# Reading a minibinder's interface with a DM2 domain

The target, a bacterial DM2 domain-containing protein: MAAKKKSRKSAAKKKGGAKRKPNAAFMKPMQPSAALGAVIGGNPMPRTEVTKKIWGYIKRNGLQDSKNRRMINADDKLKEVFGGKRQVSMFEMTKLVNKHLK

The starting design, a minibinder of 94 residues: NPYENETPEEEKERFEKLMENIREFRKELLKELKEEKDLGLKELLLLWFIQWLKQILEDDAPYFSKKYKKEIEKLADEYIKEAEELLKEVEAMQ

Co-folded model of the target and the binder:
Amino acid sequence: MAAKKKSRKSAAKKKGGAKRKPNAAFMKPMQPSAALGAVIGGNPMPRTEVTKKIWGYIKRNGLQDSKNRRMINADDKLKEVFGGKRQVSMFEMTKLVNKHLK
Amino acid sequence: NPYENETPEEEKERFEKLMENIREFRKELLKELKEEKDLGLKELLLLWFIQWLKQILEDDAPYFSKKYKKEIEKLADEYIKEAEELLKEVEAMQ
């Protein structure tokens, strides 16, 4: 039995110029509170990861309001992060979540 | 399959409501960015708006007929580009 594989290398395109990275302050791992940690995990992480994990949680749990996609309907875990509120806008959520990061 | 029994009129209404939500959210974002002085919060606001638009492209746009889908994608892509440019400006202020 003999198998001959012919691989074609693809042309490698190297784009010059480095992409601008976020400021070091935005890359700093932030410590979630216990309440936020119940939603996204308690390990320190940068704000970009906090954002991604919260959206993943919202999507997995169907928490985006079906009629007004700008509103988030809290489950029991998110209600603790939202200071007891059942529904907040995404911008209000931003400010509430920020209070749960140190 | 969530919209399989939707009439054309119901689809148009759902489309118009979604487009209204996208445009109103951008207006709200720009207002919040103008009022907010904390650059970290500005960055968070922009990142979440971008993620929200990407979620609409992934979870809402595919369930519209071709004409409406193209319009949703065009507006969302436009606003994502605008938000990414604003994000670069915020990051340059650090």

The site is mostly helical. Its middle is a largely nonpolar surface formed by target T51, I54, W55, M90, M93 and T94. Around it lie the target's aromatic F26 and F91 and its positively charged R47, K59, R69, R70 and K95. The binder lays helix 2 across the middle, with helix 1 beside target F91 and the end of helix 3 beside target F26.

Every structure and every effect on binding here is a computer prediction, not a measurement. Each design is made from the best design so far, initially the starting sequence, and compared with it.

## Helix 2 and its flanking helices

The interaction made by the design with L44V and E91D is predicted to lose strength against the start. Binder L44, on helix 2, originally rests against target R47, T94 and N98, while binder E91, on helix 3, meets target P22 and F26. Both substitutions shorten a side chain, so lost reach is a plausible cause. However, the variant cannot be placed reliably on the target, and neither change can be blamed alone. Both are dropped.

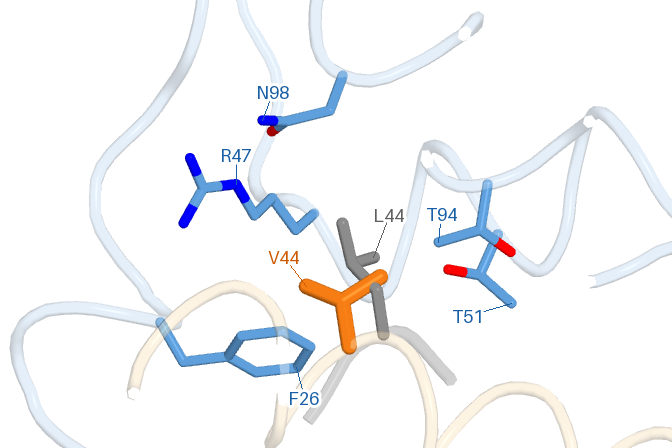
L44V beside target F26, R47, T51, T94 and N98, with the old side chain in gray, the new one in orange and target residues in blue. The close-ups each come from a single predicted structure, whose polar contacts are dashed; the text counts only contacts that most of the models share.

For F25R with W52Y, the computed call is weaker binding. In the starting design, binder F25 lies against target R70, M90 and F91, and binder W52 against target W55 and M90. An arginine might be repelled by target R70, and tyrosine offers less surface than tryptophan, but the model finds no dependable arrangement in which to check either idea. The start remains the best design so far.

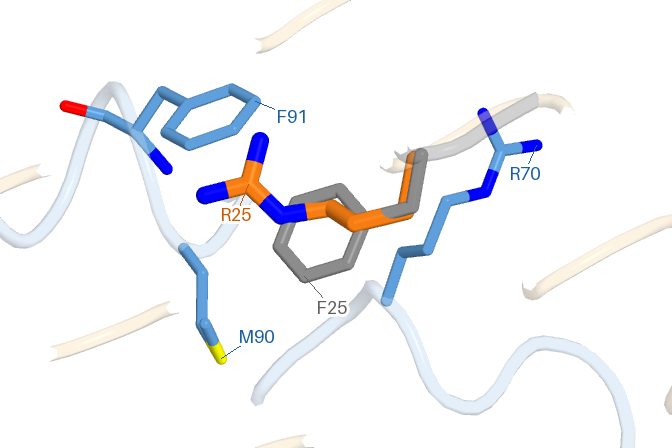
F25R, with the variant laid onto the earlier design's pose, near target R70, M90 and F91.

When it comes to E91R, predicted binding gets better. The glutamate touched target P22 and F26, whereas the arginine stays on F26 and forms a hydrogen bond to target T48. Its length and hydrogen-bond donors probably let it lie along the ring and still reach the threonine, outweighing the contact that binder L47 loses with that same residue. E91R is carried forward.

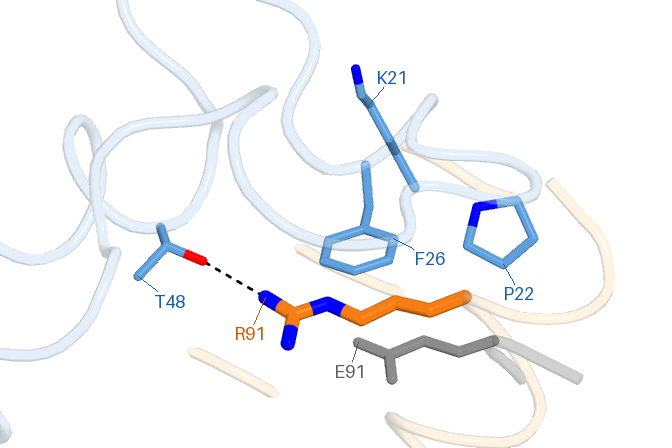
E91R among target K21, P22, F26 and T48.

## The middle of the site

The short version for E43R with L44A: binding is expected to be far worse. In the best design so far, binder E43 forms a salt bridge with target R47, and binder L44 fits against target R47 and N98. The pair reverses a complementary charge and removes most of a nonpolar side chain. Either could be costly, and no trustworthy structure emerges to tell them apart.

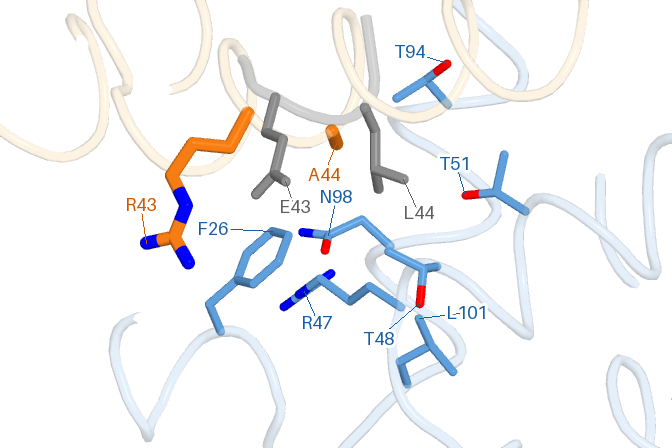
L44A and E43R with surrounding target residues, including F26, R47, T94 and N98.

The modelled interaction of the L44Y design loses a great deal of strength against the best design so far. Tyrosine keeps the contact with target R47 and trades target N98 for T94, which also gains a hydrogen bond from binder W48. These contacts do not explain so large a loss. One reading is that the position needs the particular shape of leucine, which a long, rigid ring with a polar tip cannot reproduce.

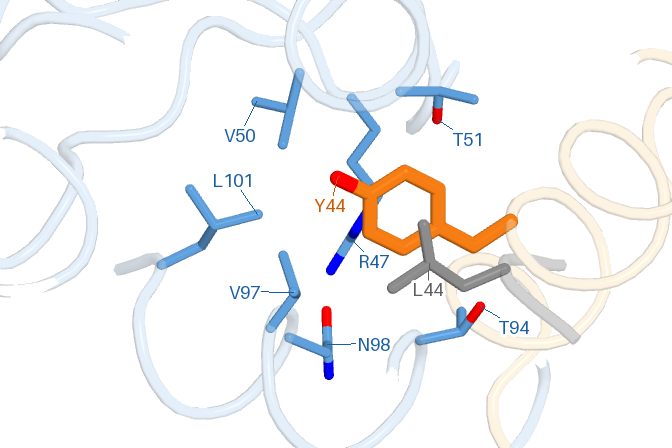
L44Y among target R47, V50, T51, T94, V97, N98 and L101.

For W48K with Q55N, the prediction is weakened binding. Binder W48 sits at the center of the site, against target T51, I54, W55, M93 and T94, and lysine retains only T51. At binder position 55, the shorter asparagine still touches target W55 but gives up the hydrogen bond to target Q64.

The binder also shifts. Its E28 and F49 reach target S89 and F91, respectively, while its L44 leaves target N98 and its R91 leaves target F26. A charge in the nonpolar center is a likely problem, although Q55N may contribute. Neither substitution is kept.

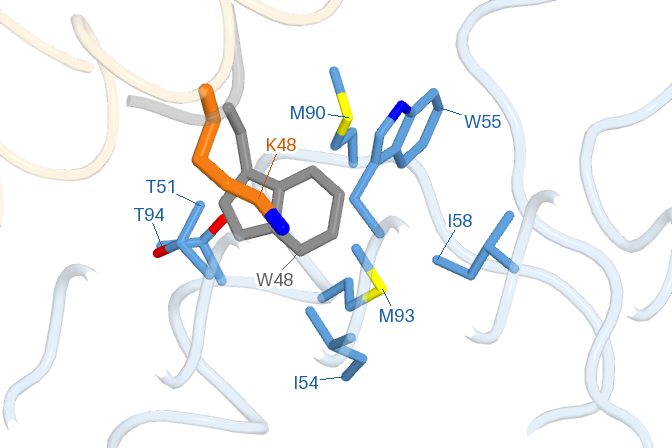
W48K facing target T51, I54, W55, I58, M90, M93 and T94.

## The edges of the site

With N21W and L47D, modelled binding gets worse. Binder N21, on helix 1, makes a hydrogen bond to target R70, which tryptophan exchanges for contact with the target's loop residues K67, N68 and R69. Binder L47 touches target R47 and T51, but aspartate reaches only T51. Either loss could matter. Notice that placing an acid near an arginine does not guarantee a salt bridge.

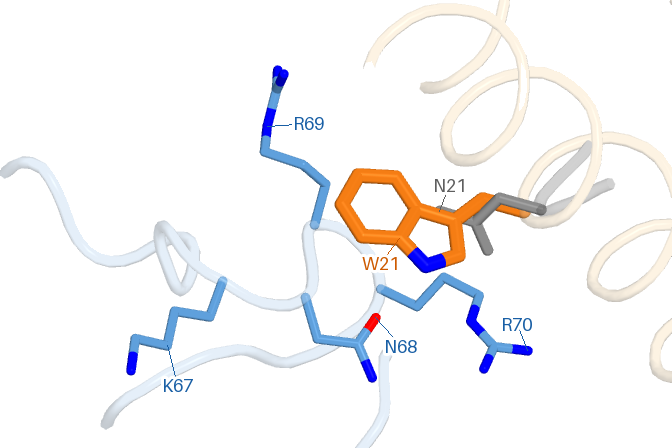
N21W beside target K67, N68, R69 and R70.

In short, R91Y is expected to leave binding about the same. Tyrosine holds on to target F26, gives up the hydrogen bond to target T48, and adds contact with target P22 and a backbone hydrogen bond with target N23. Nearby, binder L39 and V90 meet target F26, and binder L47 returns to target T48. The two arrangements seem to be comparable ways of covering this edge, and R91 stays.

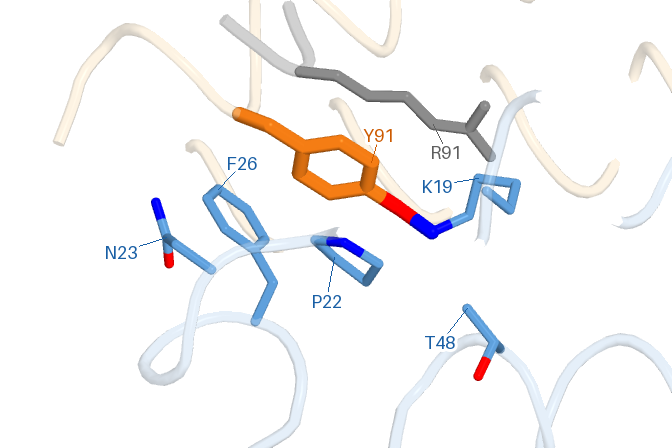
R91Y with target K19, P22, N23, F26 and T48.

The interaction of the design carrying E32S and K54Y is computed to be far weaker than that of the best design so far. Binder E32 leans on target F91 and forms a salt bridge with target K95, while binder K54 has no lasting partner on the target. Serine is probably too short to do the work of glutamate. The variant's placement is uncertain, however, and K54Y may share the responsibility.

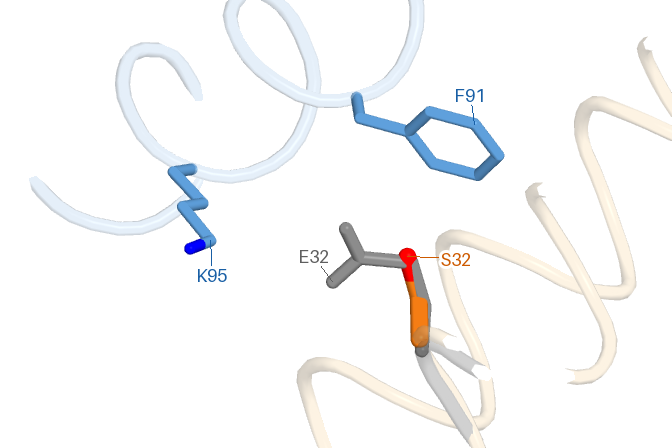
E32S next to target F91 and K95.

For F25L with E32W, the computed call is essentially unchanged binding. Leucine at binder position 25 keeps target R70 and F91 but lets go of M90. Tryptophan at binder position 32 lies against target F91 and K95 without the salt bridge, and binder W48 gains a hydrogen bond to target T94. Broad packing may stand in for the charge pair, or the two substitutions may offset each other. Neither is adopted.

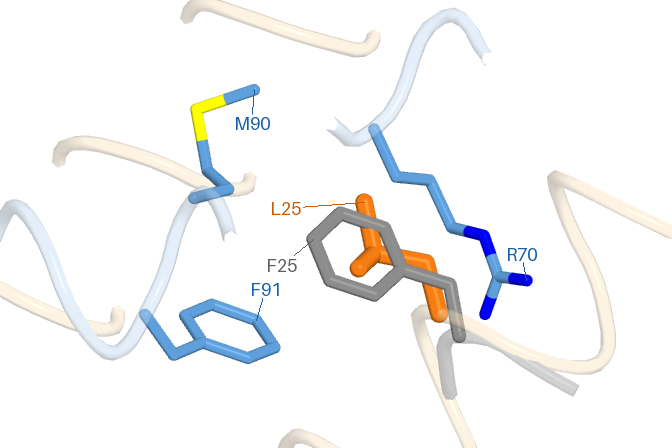
F25L against target R70, M90 and F91.

## Along helix 2

When it comes to E43Y, predicted binding gets worse. Tyrosine replaces the salt bridge to target R47 with packing against target F26, R47 and T48, and binder L39 also reaches that phenylalanine. Touching more of the target does not necessarily help. The bulky ring may fit this edge poorly, and the lost charge pairing may add to the cost.

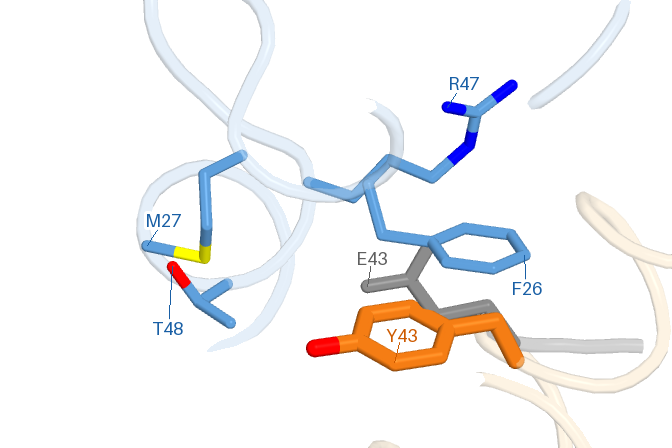
E43Y among target F26, M27, R47 and T48.

The short version for K54L: the model expects worse binding. Neither lysine nor leucine at this binder position keeps a consistent hold on the target, so the contacts do not explain the result. An indirect effect of putting a nonpolar group on the binder's surface is one possibility.

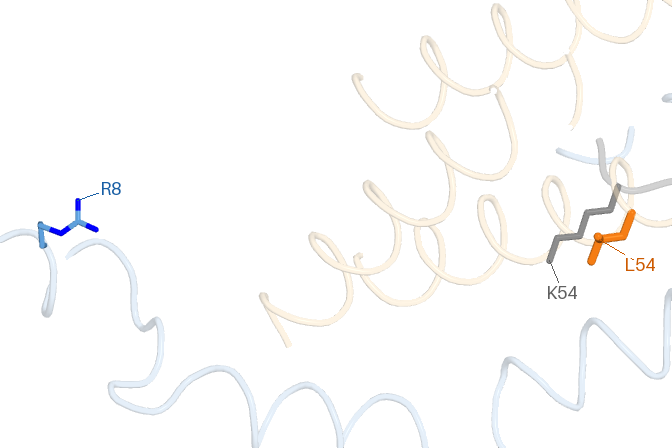
K54L shown with target R8.

The E58S design roughly keeps the predicted strength of the best design so far. Binder E58 forms a salt bridge with target K59, which serine only grazes. Exposed charge pairs often contribute little because water competes for both partners, and that may be the case here. With no gain from the substitution, E58 stays.

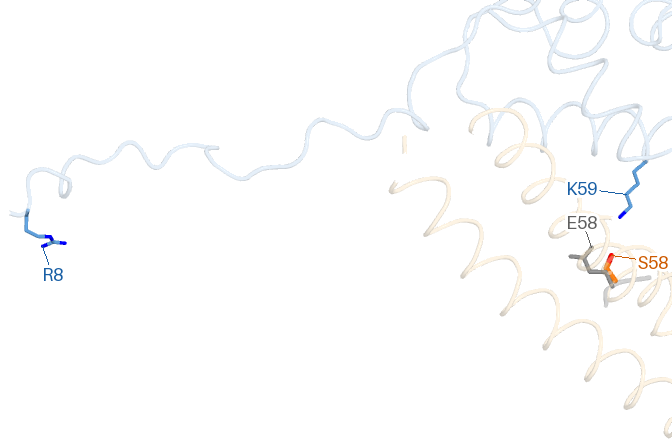
E58S with target R8 and K59.

For G40Y, the modelled call is weakened binding. Binder G40, at the start of helix 2, hardly reaches target R47, whereas tyrosine rests against it. The added contact does not account for the decline. Glycine may leave room for a close approach to the arginine, or suit the backbone shape where the helix begins.

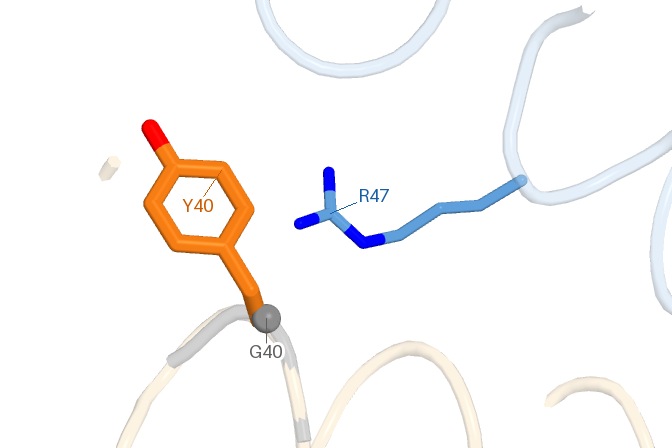
G40Y beside target R47.

With L44R, predicted binding gets far worse. Leucine sits against target R47 and N98, and the arginine variant has no convincing bound arrangement. Repulsion from target R47 may play a part. More broadly, every design that replaces binder L44 fares worse, which suggests a need for a medium-sized nonpolar side chain, although valine and alanine appear only alongside other substitutions.

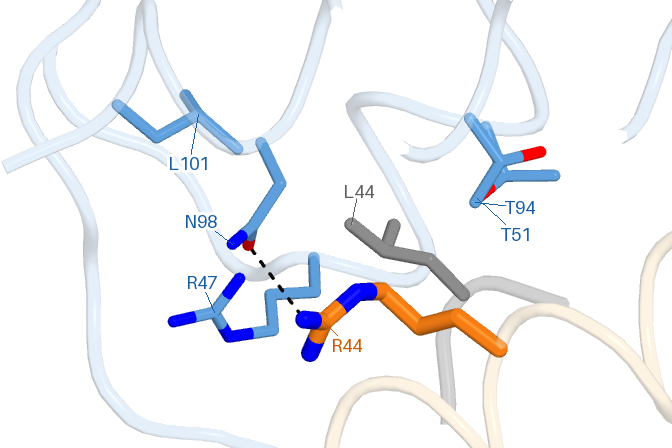
L44R among target R47, T51, T94, N98 and L101.

The short version for W48M: binding is expected to be far better. Like tryptophan, methionine touches target T51, I54 and T94, but it meets target M90 in place of W55 and M93. Elsewhere, binder G40 gains a backbone hydrogen bond with target R47, binder F49 reaches target M90, and binder I56 reaches target R69. Binder Q55 loses its hydrogen bond to target Q64.

New contacts toward both ends of helix 2 suggest that a slimmer, flexible side chain lets the whole helix settle. Lysine is flexible too, but methionine brings no charge into this nonpolar patch. W48M joins E91R in the best design so far.

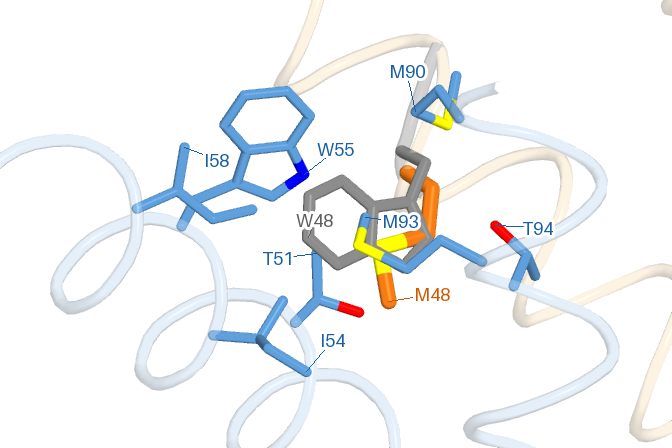
W48M facing target T51, I54, W55, I58, M90, M93 and T94.

## Around target F91 and F26

The interaction made by the design with F25A and E28Q gains predicted strength over the best design so far. Alanine at binder position 25 still touches target R70 and F91, though no longer M90, and glutamine at binder position 28 rests on target F91 as glutamate did. Binder M48 gains packing and a backbone hydrogen bond with target W55, and binder E43 reaches target F26. In exchange, binder M48 and F49 ease away from target M90, and binder L45 from target F91.

Less bulk on helix 1 may let helix 2 sit more favorably, but removing the charge could also matter. Both substitutions are carried forward, and the credit belongs to the pair.

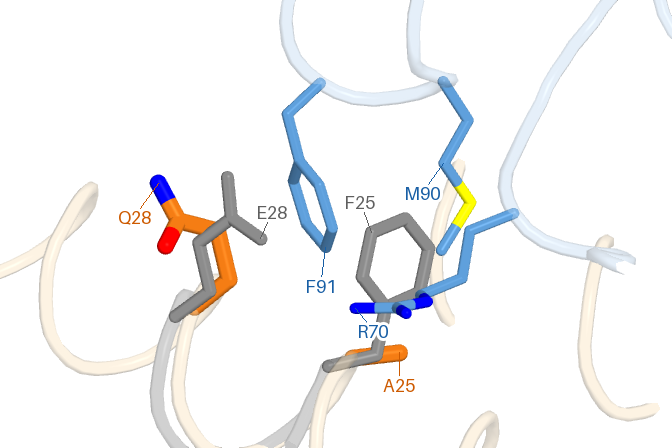
F25A and E28Q near target R70, M90 and F91.

For E43Q with F49Y, the computed call is about unchanged. Glutamine at binder position 43 keeps target F26 but loses target R47 and its salt bridge. Either ring at binder position 49 merely brushes target M90 and F91. Binder L47 and Q94 gain packing with target T48 and F26, respectively, while hydrogen bonds disappear between binder Q55 and the backbone of target W55, and between binder R91 and target T48. The salt bridge seems dispensable in this setting, perhaps because other contacts compensate. Neither substitution is kept.

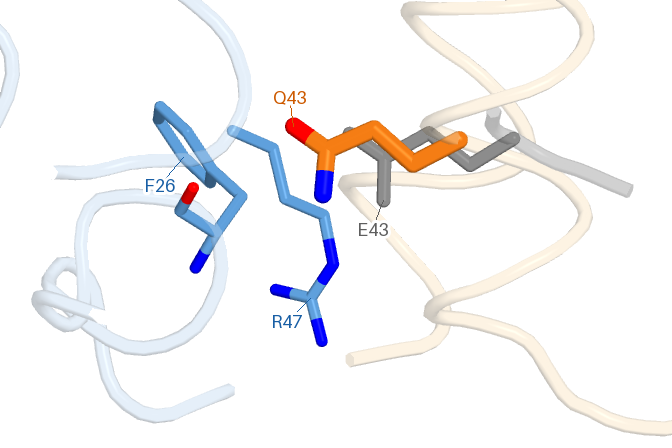
E43Q beside target F26 and R47.

## The interface as a whole

The best design overall carries F25A, E28Q, W48M and E91R. It is predicted to bind far better than the start, and its interface is modelled with confidence.

Its sequence: NPYENETPEEEKERFEKLMENIREARKQLLKELKEEKDLGLKELLLLMFIQWLKQILEDDAPYFSKKYKKEIEKLADEYIKEAEELLKEVRAMQ

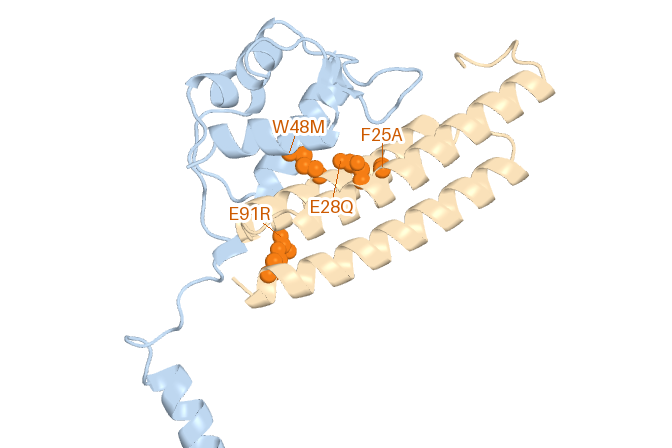
The whole final complex, with the target in pale blue, the binder in pale orange and the side chains that differ from the start as orange spheres.

The predictions favor a binder whose helix 2 fits closely over the target's nonpolar center. The clearest preferences are a flexible, uncharged methionine at binder position 48, against target T51, I54, W55 and T94, and leucine at binder position 44, against target R47, T94 and N98. Binder L41, L45, L47 and W52 extend this surface, although none is tested alone.

On the flanks, the predictions favor arginine over glutamate at binder position 91, beside target F26, with tyrosine doing about as well as arginine. Near target F91 they favor the small A25 together with the neutral Q28. Binder N21 makes hydrogen bonds to the target loop, and binder E32, E43, E58, D59 and D60 pair with the positive rim, though not every salt bridge appears necessary.

The predictions argue against tyrosine or arginine at binder position 44, tyrosine at 40 or 43, and leucine at 54. Paired substitutions add more tentative warnings against shortening binder residues 32 and 44 or placing a positive charge at 25, 43 or 48. Across the site, they favor a side chain that fits its space over one that simply touches more of the target.